# Fitting a minibinder to a protein tyrosine phosphatase

How do you grip a surface where aromatic rings sit among acids, arginines and exposed backbone? Burying a ring can pay well, but a polar group that loses its water needs a new partner. That is the problem this protein tyrosine phosphatase sets our 80-residue minibinder.

The target sequence: MTPTTVDAPKPKRLLFVCLGNICRSPAAHAVMEAMVAEAGLDDQIEVDSCGVGDWHVGQLPDSRMRRHGARRGYRVDHHARQFSAADFDRFDYIIVMDEGNYRAISAKARTQAQADRILRMSDYLDADCGYDSVPDPYYGGDRDFELALDLIEQGCRRLLNQLQRQL

The starting binder: MSEIYEIKKKIFEILLEIVENYDETDKKAKRALLAAMFNGMRTFNDMVEENGLSGEDEFYKKIAPKAKENEKELLELMNQ

A model of the two together, with the target as the first chain:
């Protein structure tokens, strides 16, 4: 793979979204970046994350998610930012963690083309895993954080495999 | 747990009480109070985690359902 200048295809840009950008979406951000790097795809896939809400803007991820992520070898360190309508033009895929995220982001879409960029992480989970969302671990304990990471790893792996077939 | 931990528990309880009794006619102010409450909870969670007490704190178990209910309201205010 040799990147070129003006005429090269732009990298695919992925935006992970959860409520506050402190648990699920920064974890997905770190997990996908790690998988992209492992696959040698840094020049072809770019990753960011954000939140529906604004009350954690500027903060590091939740210390529990940072601990659980670090135990798996991830640096979960993206500082929280809020989703904006400009993100529809900046990202090719906007991946939401649950139905509440989906509704909030869909309400901000002004065109069908924008709405079509919104993907559910659950669509990339195994059909038999028993989950239709990545549950918010914020109000839970260690098991909830481990579950979120398990689902995020599964969803990110399958999304990446899909993107690799397109490259 | 430290004296600071007990002080932060009291601060969070006051914030929650203010939120629960706030006049809903000023949606911008209500939104700001809810954000302050969640940032207070974040600070508390970080202190508990840093002291190795994550997961089983009895105060956390007591307040989590109330905080989750208030999160639903904050989402509704954002969608208006």
């Amino acid at each position: 793979m040799t990147p070129t200048t003006v005429d090269a295809p732009k990298p695919k840009r992925l935006l992970f979204v959860c409520l506050g950008n402190i648990c699920r979406s920064p974890a997905a951000h770190a997990v996908m970046e790690a998988m992209v790097a492992e696959a040698g795809l840094d020049d072809q896939i770019e990753v960011d994350s954000c939140g529906v809400g604004d009350w954690h803007v500027g903060q590091l991820p939740d210390s529990r998610m940072r601990r659980h992520g670090a135990r798996r070898g991830y640096r979960v360190d993206h500082h929280a930012r809020q989703f904006s309508a400009a993100d529809f033009d900046r990202f090719d895929y906007i991946i939401v963690m649950d139905e509440g995220n989906y509704r909030a982001i869909s309400a901000k879409a002004r065109t069908q083309a924008q709405a079509d960029r919104i993907l559910r992480m659950s669509d990339y989970l195994d059909a038999d895993c028993g989950y239709d969302s990545v549950p918010d671990p914020y109000y839970g304990g260690d098991r909830d954080f481990e579950l979120a990471l398990d689902l995020i790893e599964q969803g990110c792996r399958r999304l990446l495999n899909q993107l690799q077939r397109q490259l | 747990m430290s004296e600071i931990y007990e002080i932060k528990k009291k601060i969070f309880e006051i914030l929650l009480e203010i939120v629960e009794n706030y006049d809903e006619t000023d949606k911008k102010a209500k939104r700001a109070l809810l954000a302050a409450m969640f940032n207070g909870m974040r600070t508390f969670n970080d202190m508990v985690e840093e002291n190795g007490l994550s997961g089983e704190d009895e105060f956390y178990k007591k307040i989590a359902p109330k905080a989750k209910e208030n999160e639903k309201e904050l989402l509704e205010l954002m969608n208006q």

Nothing here is measured; structures and binding effects alike are computational predictions. Each mutant is built on, and compared with, the best binder so far, our working design.

## The helices that face the target

We begin with M41R/E49R/E71F and its predicted consequence for complex formation: a large loss. In the starting binder, M41 rests on target Y138 and Y139, E49 pairs with target R67, and E71 hydrogen-bonds to target Y139. The mutant has no reliable pose, though setting one arginine against another is a plausible liability.

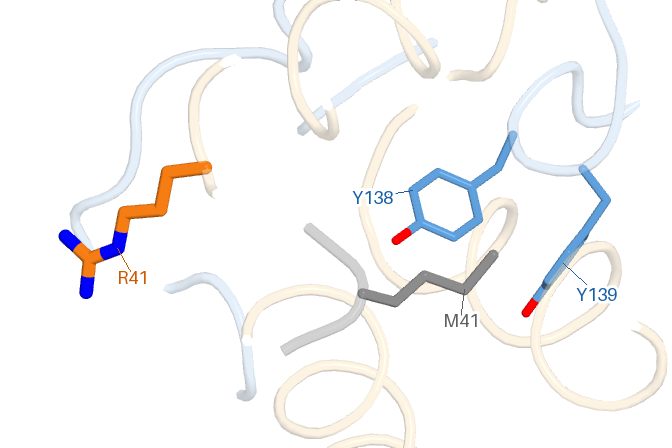
M41R, with the mutant overlaid on the earlier pose, near target Y138 and Y139; the old side chain is gray, the new one orange and target residues blue. The close-ups each come from a single predicted structure, whose polar contacts are dashed; the text counts only contacts that most of the models share.

Next, N45Y/L75F sharply lowers predicted binding. Binder N45 only grazes target S63, R64 and Y138, while binder L75 leans on target L19. The larger rings may not fit, but without a dependable pose we cannot tell.

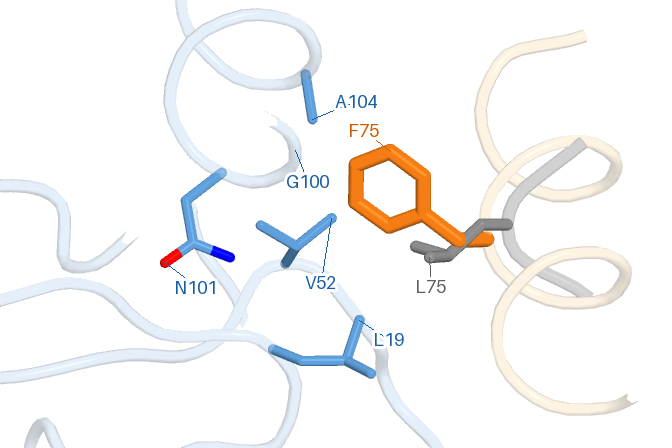
L75F, with target L19, V52 and N101 among the surrounding residues.

When it comes to F38M, modelled binding gets much better. On the binder's second helix, phenylalanine and methionine both lie against target W55, so the partner is unchanged. Perhaps the flexible thioether chain follows the indole surface more comfortably than a rigid ring. This mutant becomes the working design.

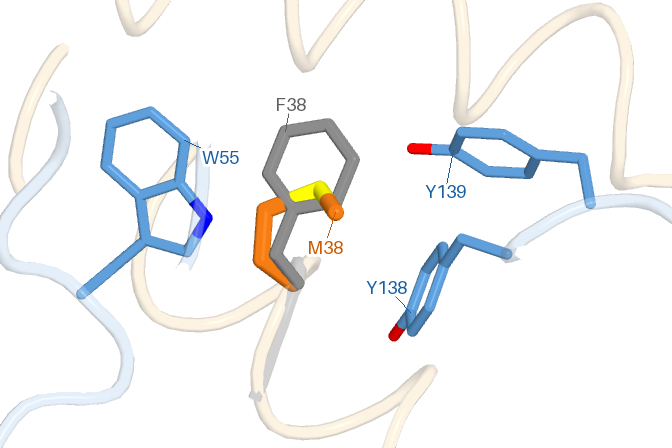
F38M beside target W55, Y138 and Y139.

Carrying I18E/M47A/E49D, the binder is predicted to interact much more strongly. Binder positions 18 and 47 have no lasting target contact, before or after. D49 keeps the salt bridge to target R67 and turns contact with target S63 into a hydrogen bond, while binder R42 now also packs against target Q59. The shorter acid may be better placed, but we cannot divide the credit. All three mutations carry forward.

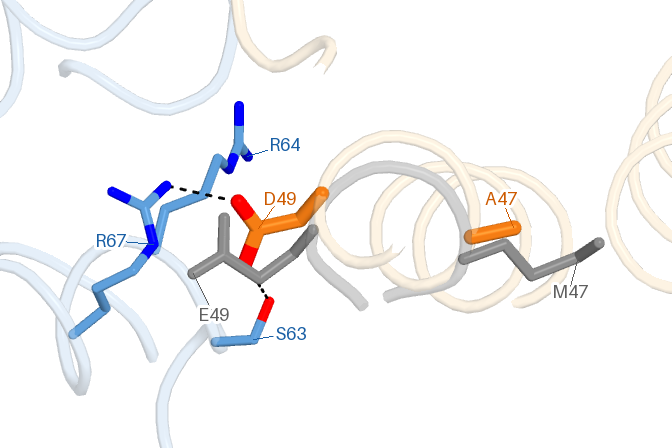
E49D and M47A, shown with target S63, R64 and R67.

## Polar partners and their neighbours

Applied to this working design, N39A/D49L/E71R strongly disfavors binding in the prediction. Binder N39 had hydrogen-bonded to target Q59 and the backbone of target W55. Alanine cannot do that, leucine cannot pair with target R67, and R71 brings a longer, positive chain to the binder site facing target Y139. No trustworthy pose emerges to separate these effects.

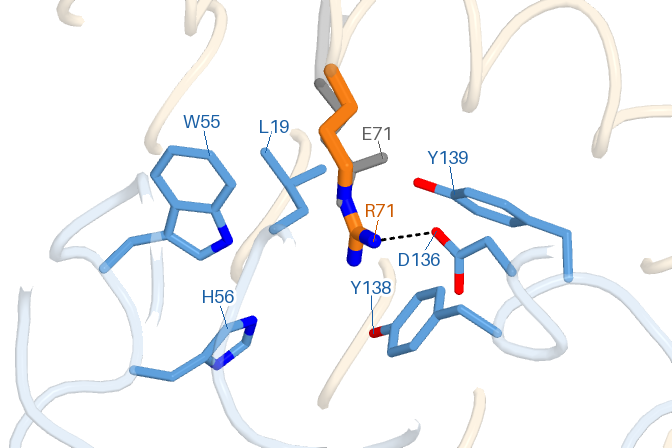
E71R amid target L19, W55, D136 and Y139.

For A35L/N39Q/A64L, the computed consequence is a large loss. Binder L35 makes fuller contact with target W55, Q39 preserves the asparagine's hydrogen bonds, and L64 still touches target Y139. But the backbone of binder A67 loses its hydrogen bond to that tyrosine, possibly because the bulkier L64 displaces the ring.

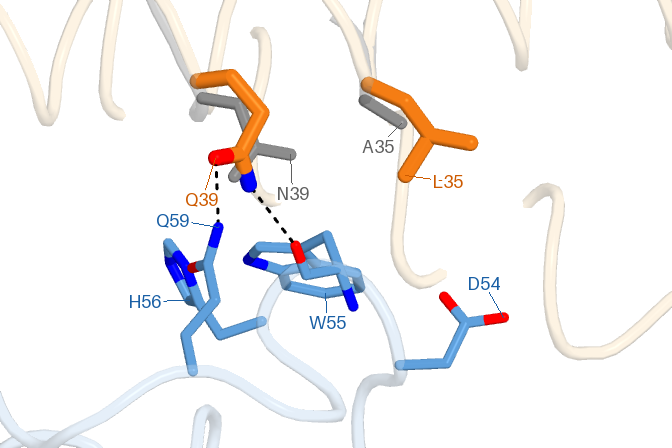
N39Q and A35L near target D54, W55, H56 and Q59.

Here A35R/D46F/D49Q lowers predicted binding greatly. Binder R35 takes over the salt bridge to target D54 from binder R31. F46 trades a hydrogen bond to target S63 for packing on target Q59, and Q49 lacks the pairing with target R67. Binder N39 also loses its hydrogen bonds, and new contacts from binder R42 and M78 to target W55 apparently do not compensate.

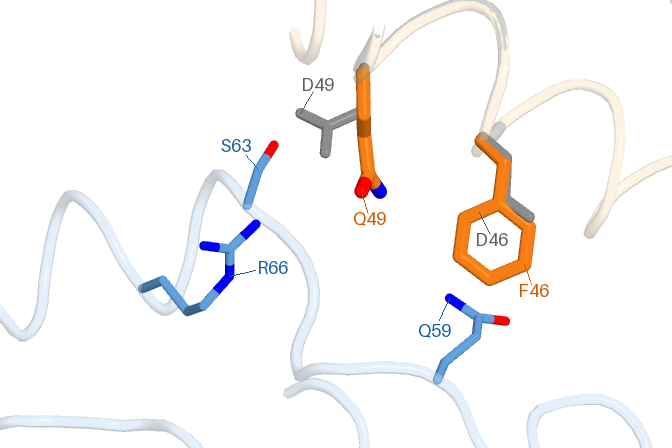
D49Q and D46F near target Q59, S63 and R66, with the old binder overlaid on the new pose.

With R42Y/E71Q, expected binding stays about where it was. Binder Y42 gives up hydrogen bonds to target Q59 and the P61 backbone, keeps the one to the target L60 backbone, and reaches target I22. Binder Q71 still bonds to target Y139, without the acid's like charge near target D136. Gains and losses may cancel, and we keep the working design.

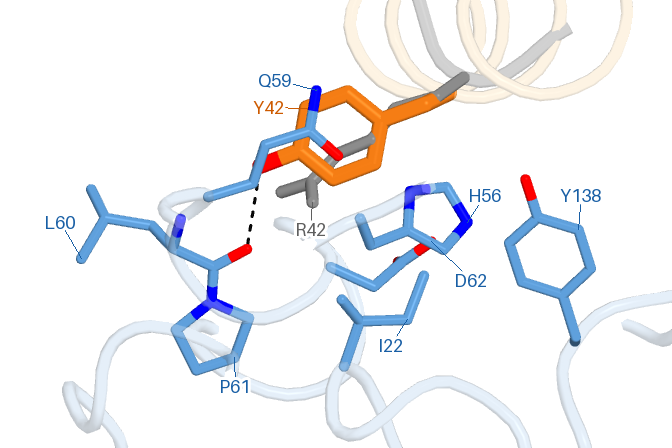
R42Y among target I22, H56, Q59, L60 and P61.

Carrying D49S/L74A, the binder forms a weaker modelled interaction. Binder S49 hydrogen-bonds to target R67 but offers it no countercharge. Binder A74 still touches target W55, with less surface to give than leucine, and the backbone bond from binder A67 to target Y139 disappears. Either shortening could be responsible.

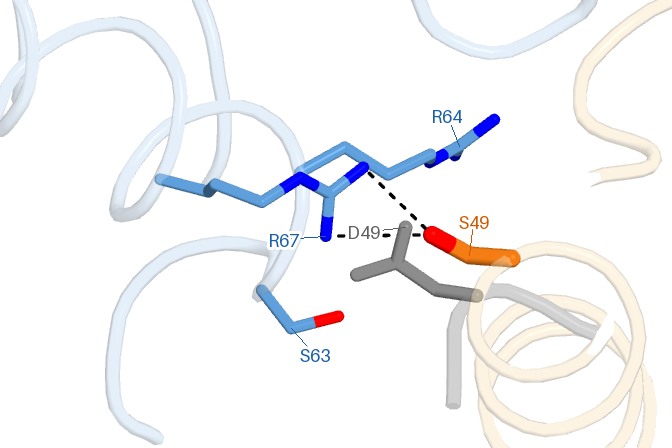
D49S facing target S63, R64 and R67.

On its own, D46E is predicted to be binding-neutral. The binder's aspartate hydrogen-bonds to target S63, whereas the glutamate only brushes it. That bond seems dispensable, perhaps because water serves about as well. The working design stands.

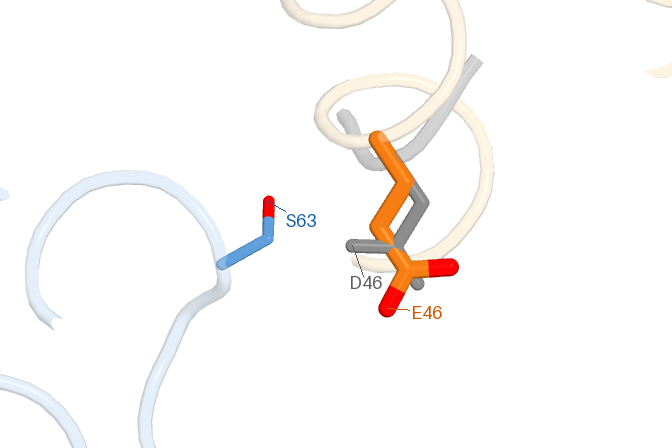
D46E next to target S63.

## The rim and the aromatic patch

Now K30A, and its predicted consequence: a large loss. Binder K30, on the second helix, has no persistent contact with the target, yet the alanine mutant yields no convincing pose. The contacts do not explain this.

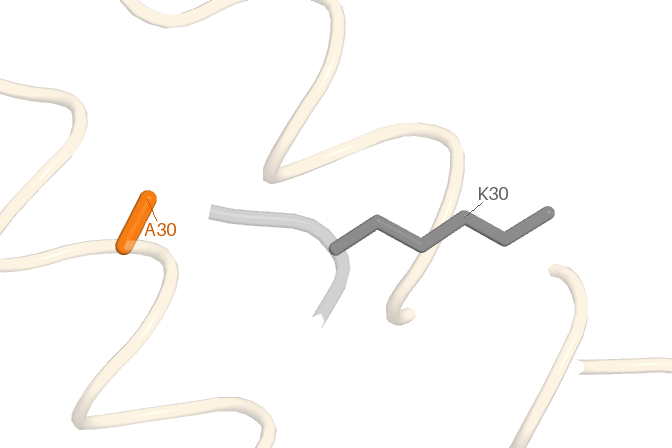
K30A, with the mutant overlaid on the earlier pose and no target residue close enough to draw.

G55A/K68R lowers computed binding. Binder G55 sits in a loop, skimming target G140 and G141, and alanine skims only G140. Binder R68 lies against target Y139 as the lysine did, while binder R42 stops packing against target Q59. The loop may need glycine's backbone freedom, though the mutations are not tested apart.

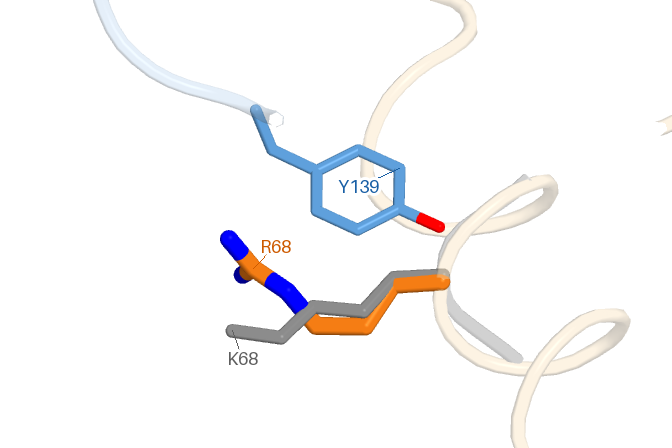
K68R alongside target Y139.

As for R31K/R42Y/M78V, predicted binding is about unchanged. Binder K31 loses the salt bridge to target D54, Y42 again reaches target I22, and V78 touches target W55 where methionine covered target V52 and G53. These positions appear to have some latitude, but nothing carries forward.

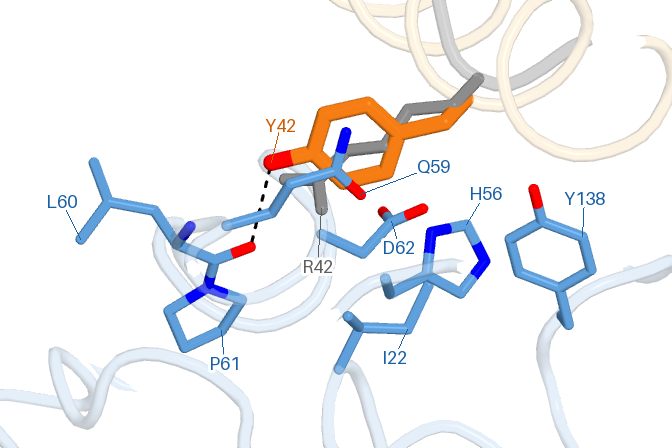
R42Y with target I22, H56, Q59 and L60.

With M38Y/D49Y, the predicted interaction is weaker than the working design's. Binder Y38 extends beyond target W55 to Y138 and Y139, hydrogen-bonding to the latter. Binder Y49 packs against target R64 and R67 and bonds to target R71, but the salt bridge is gone. The added contacts may not repay the lost charge pair, or a ring at 38 may again fit less well.

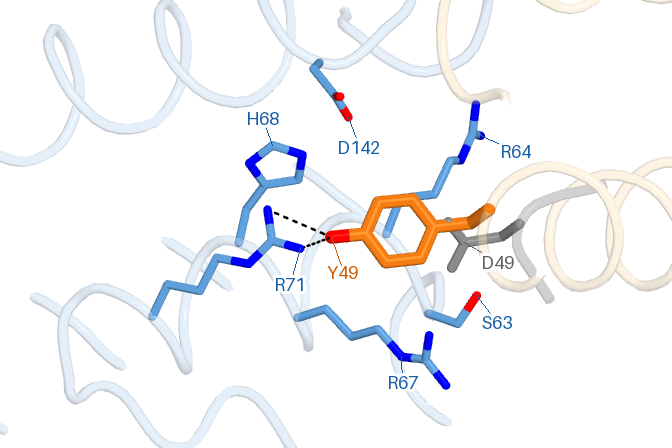
D49Y near target S63, R64, R67 and R71.

## The loops around the target's tryptophan and tyrosines

R31E/N39R/Y60N disfavors binding in the model. Binder E31 no longer pairs with target D54, and R39 merely packs against target W55, without the amide's hydrogen bonds. Binder N60 still touches target Y139 but drops the bond to the target Y138 backbone. Binder M41 and A67 lose hold of target Y139, and new backbone bonds to target Y138 and D142 seem not to make up for it.

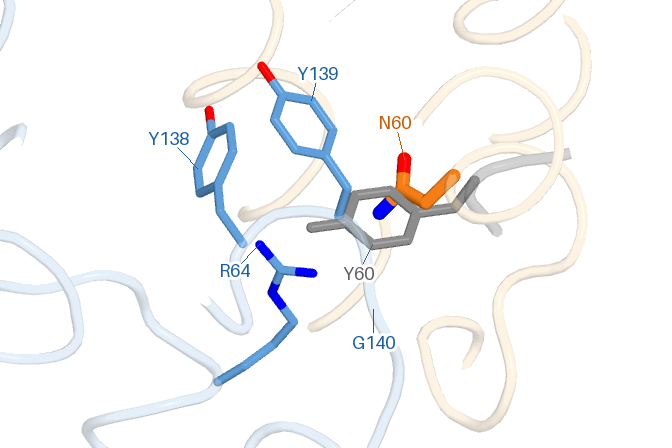
Y60N near target R64, Y138, Y139 and G140, with the old binder overlaid on the new pose.

For A35K, the predicted consequence is no real difference. Where alanine barely reached target W55, the binder's lysine lies along it and pairs with target D54. Binder R31 loses its own bridge to that acid, as it did beside R35, so this looks like an exchange of partners. We keep the working design.

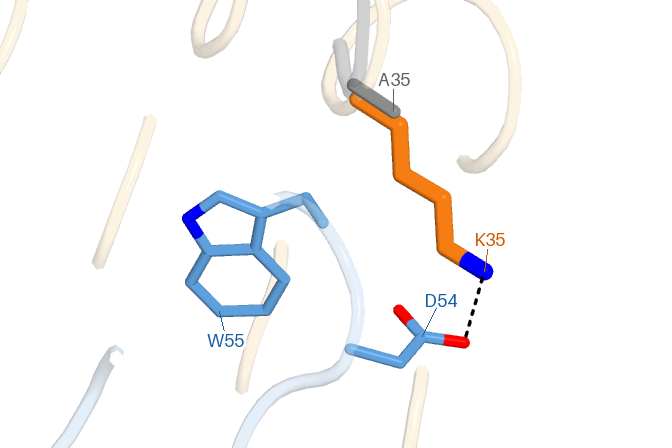
A35K beside target D54 and W55.

Here N39Q/D46E raises predicted binding. Binder Q39 keeps the hydrogen bonds to target Q59 and the W55 backbone, while E46 only grazes target S63. Binder E71 gains contact with target W55, although binder R42 lets go of target H56 and its bonds to target Q59 and P61. Since D46E alone was neutral, the longer amide may be helping, alone or in combination, which would point to the leucines in the A35L/N39Q/A64L loss. Both mutations carry forward.

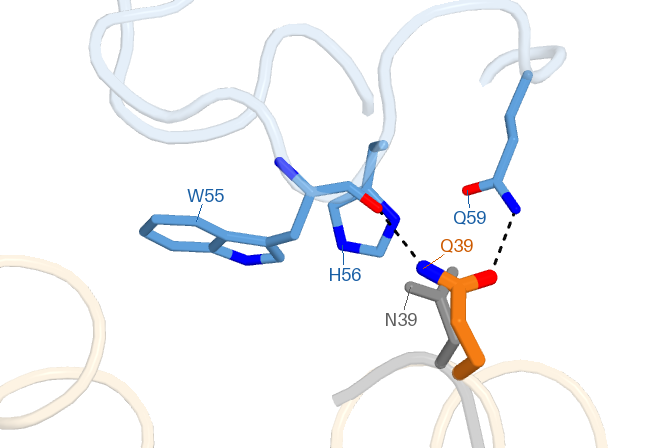
N39Q facing target W55, H56 and Q59.

## The whole interface

The best design overall carries I18E/F38M/N39Q/D46E/M47A/E49D. It has a confidently modelled interface and is predicted to bind far better than the start.

Its sequence: MSEIYEIKKKIFEILLEEVENYDETDKKAKRALLAAMMQGMRTFNEAVDENGLSGEDEFYKKIAPKAKENEKELLELMNQ

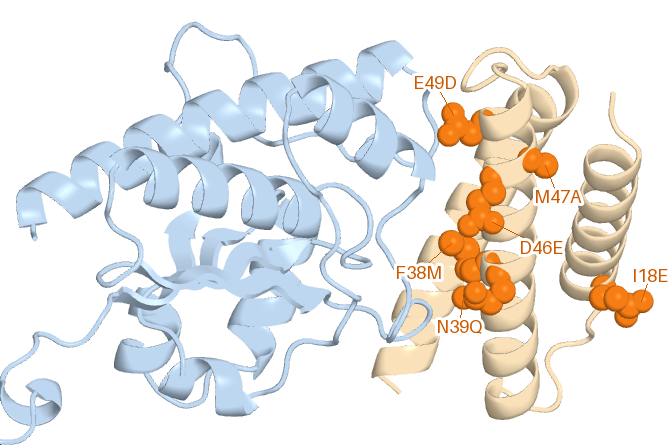
The final complex, with the target pale blue, the binder pale orange and side chains that differ from the start as orange spheres.

So what does this target want? The predictions favor snug nonpolar cover for target W55, Y138 and Y139. Methionine at binder position 38 has the clearest support, and binder M41, Y60, A64, L74 and L75 complete the patch, with E71 and the A67 backbone hydrogen-bonding to target Y139.

Around that patch, they favor an amide at binder 39, for target Q59 and the W55 backbone, and a short acid at binder 49, for target S63 and R67. Binder 42 appears to accept arginine or tyrosine, and 46 either acid, while a second cation for target D54 brings no evident gain.

The predictions argue against removing the acid at binder 49, the amide at 39 or the lysine at 30. They also caution against extra bulk at binder 45, 55, 64 and 75, though that evidence, like most of ours, comes from mutations made together.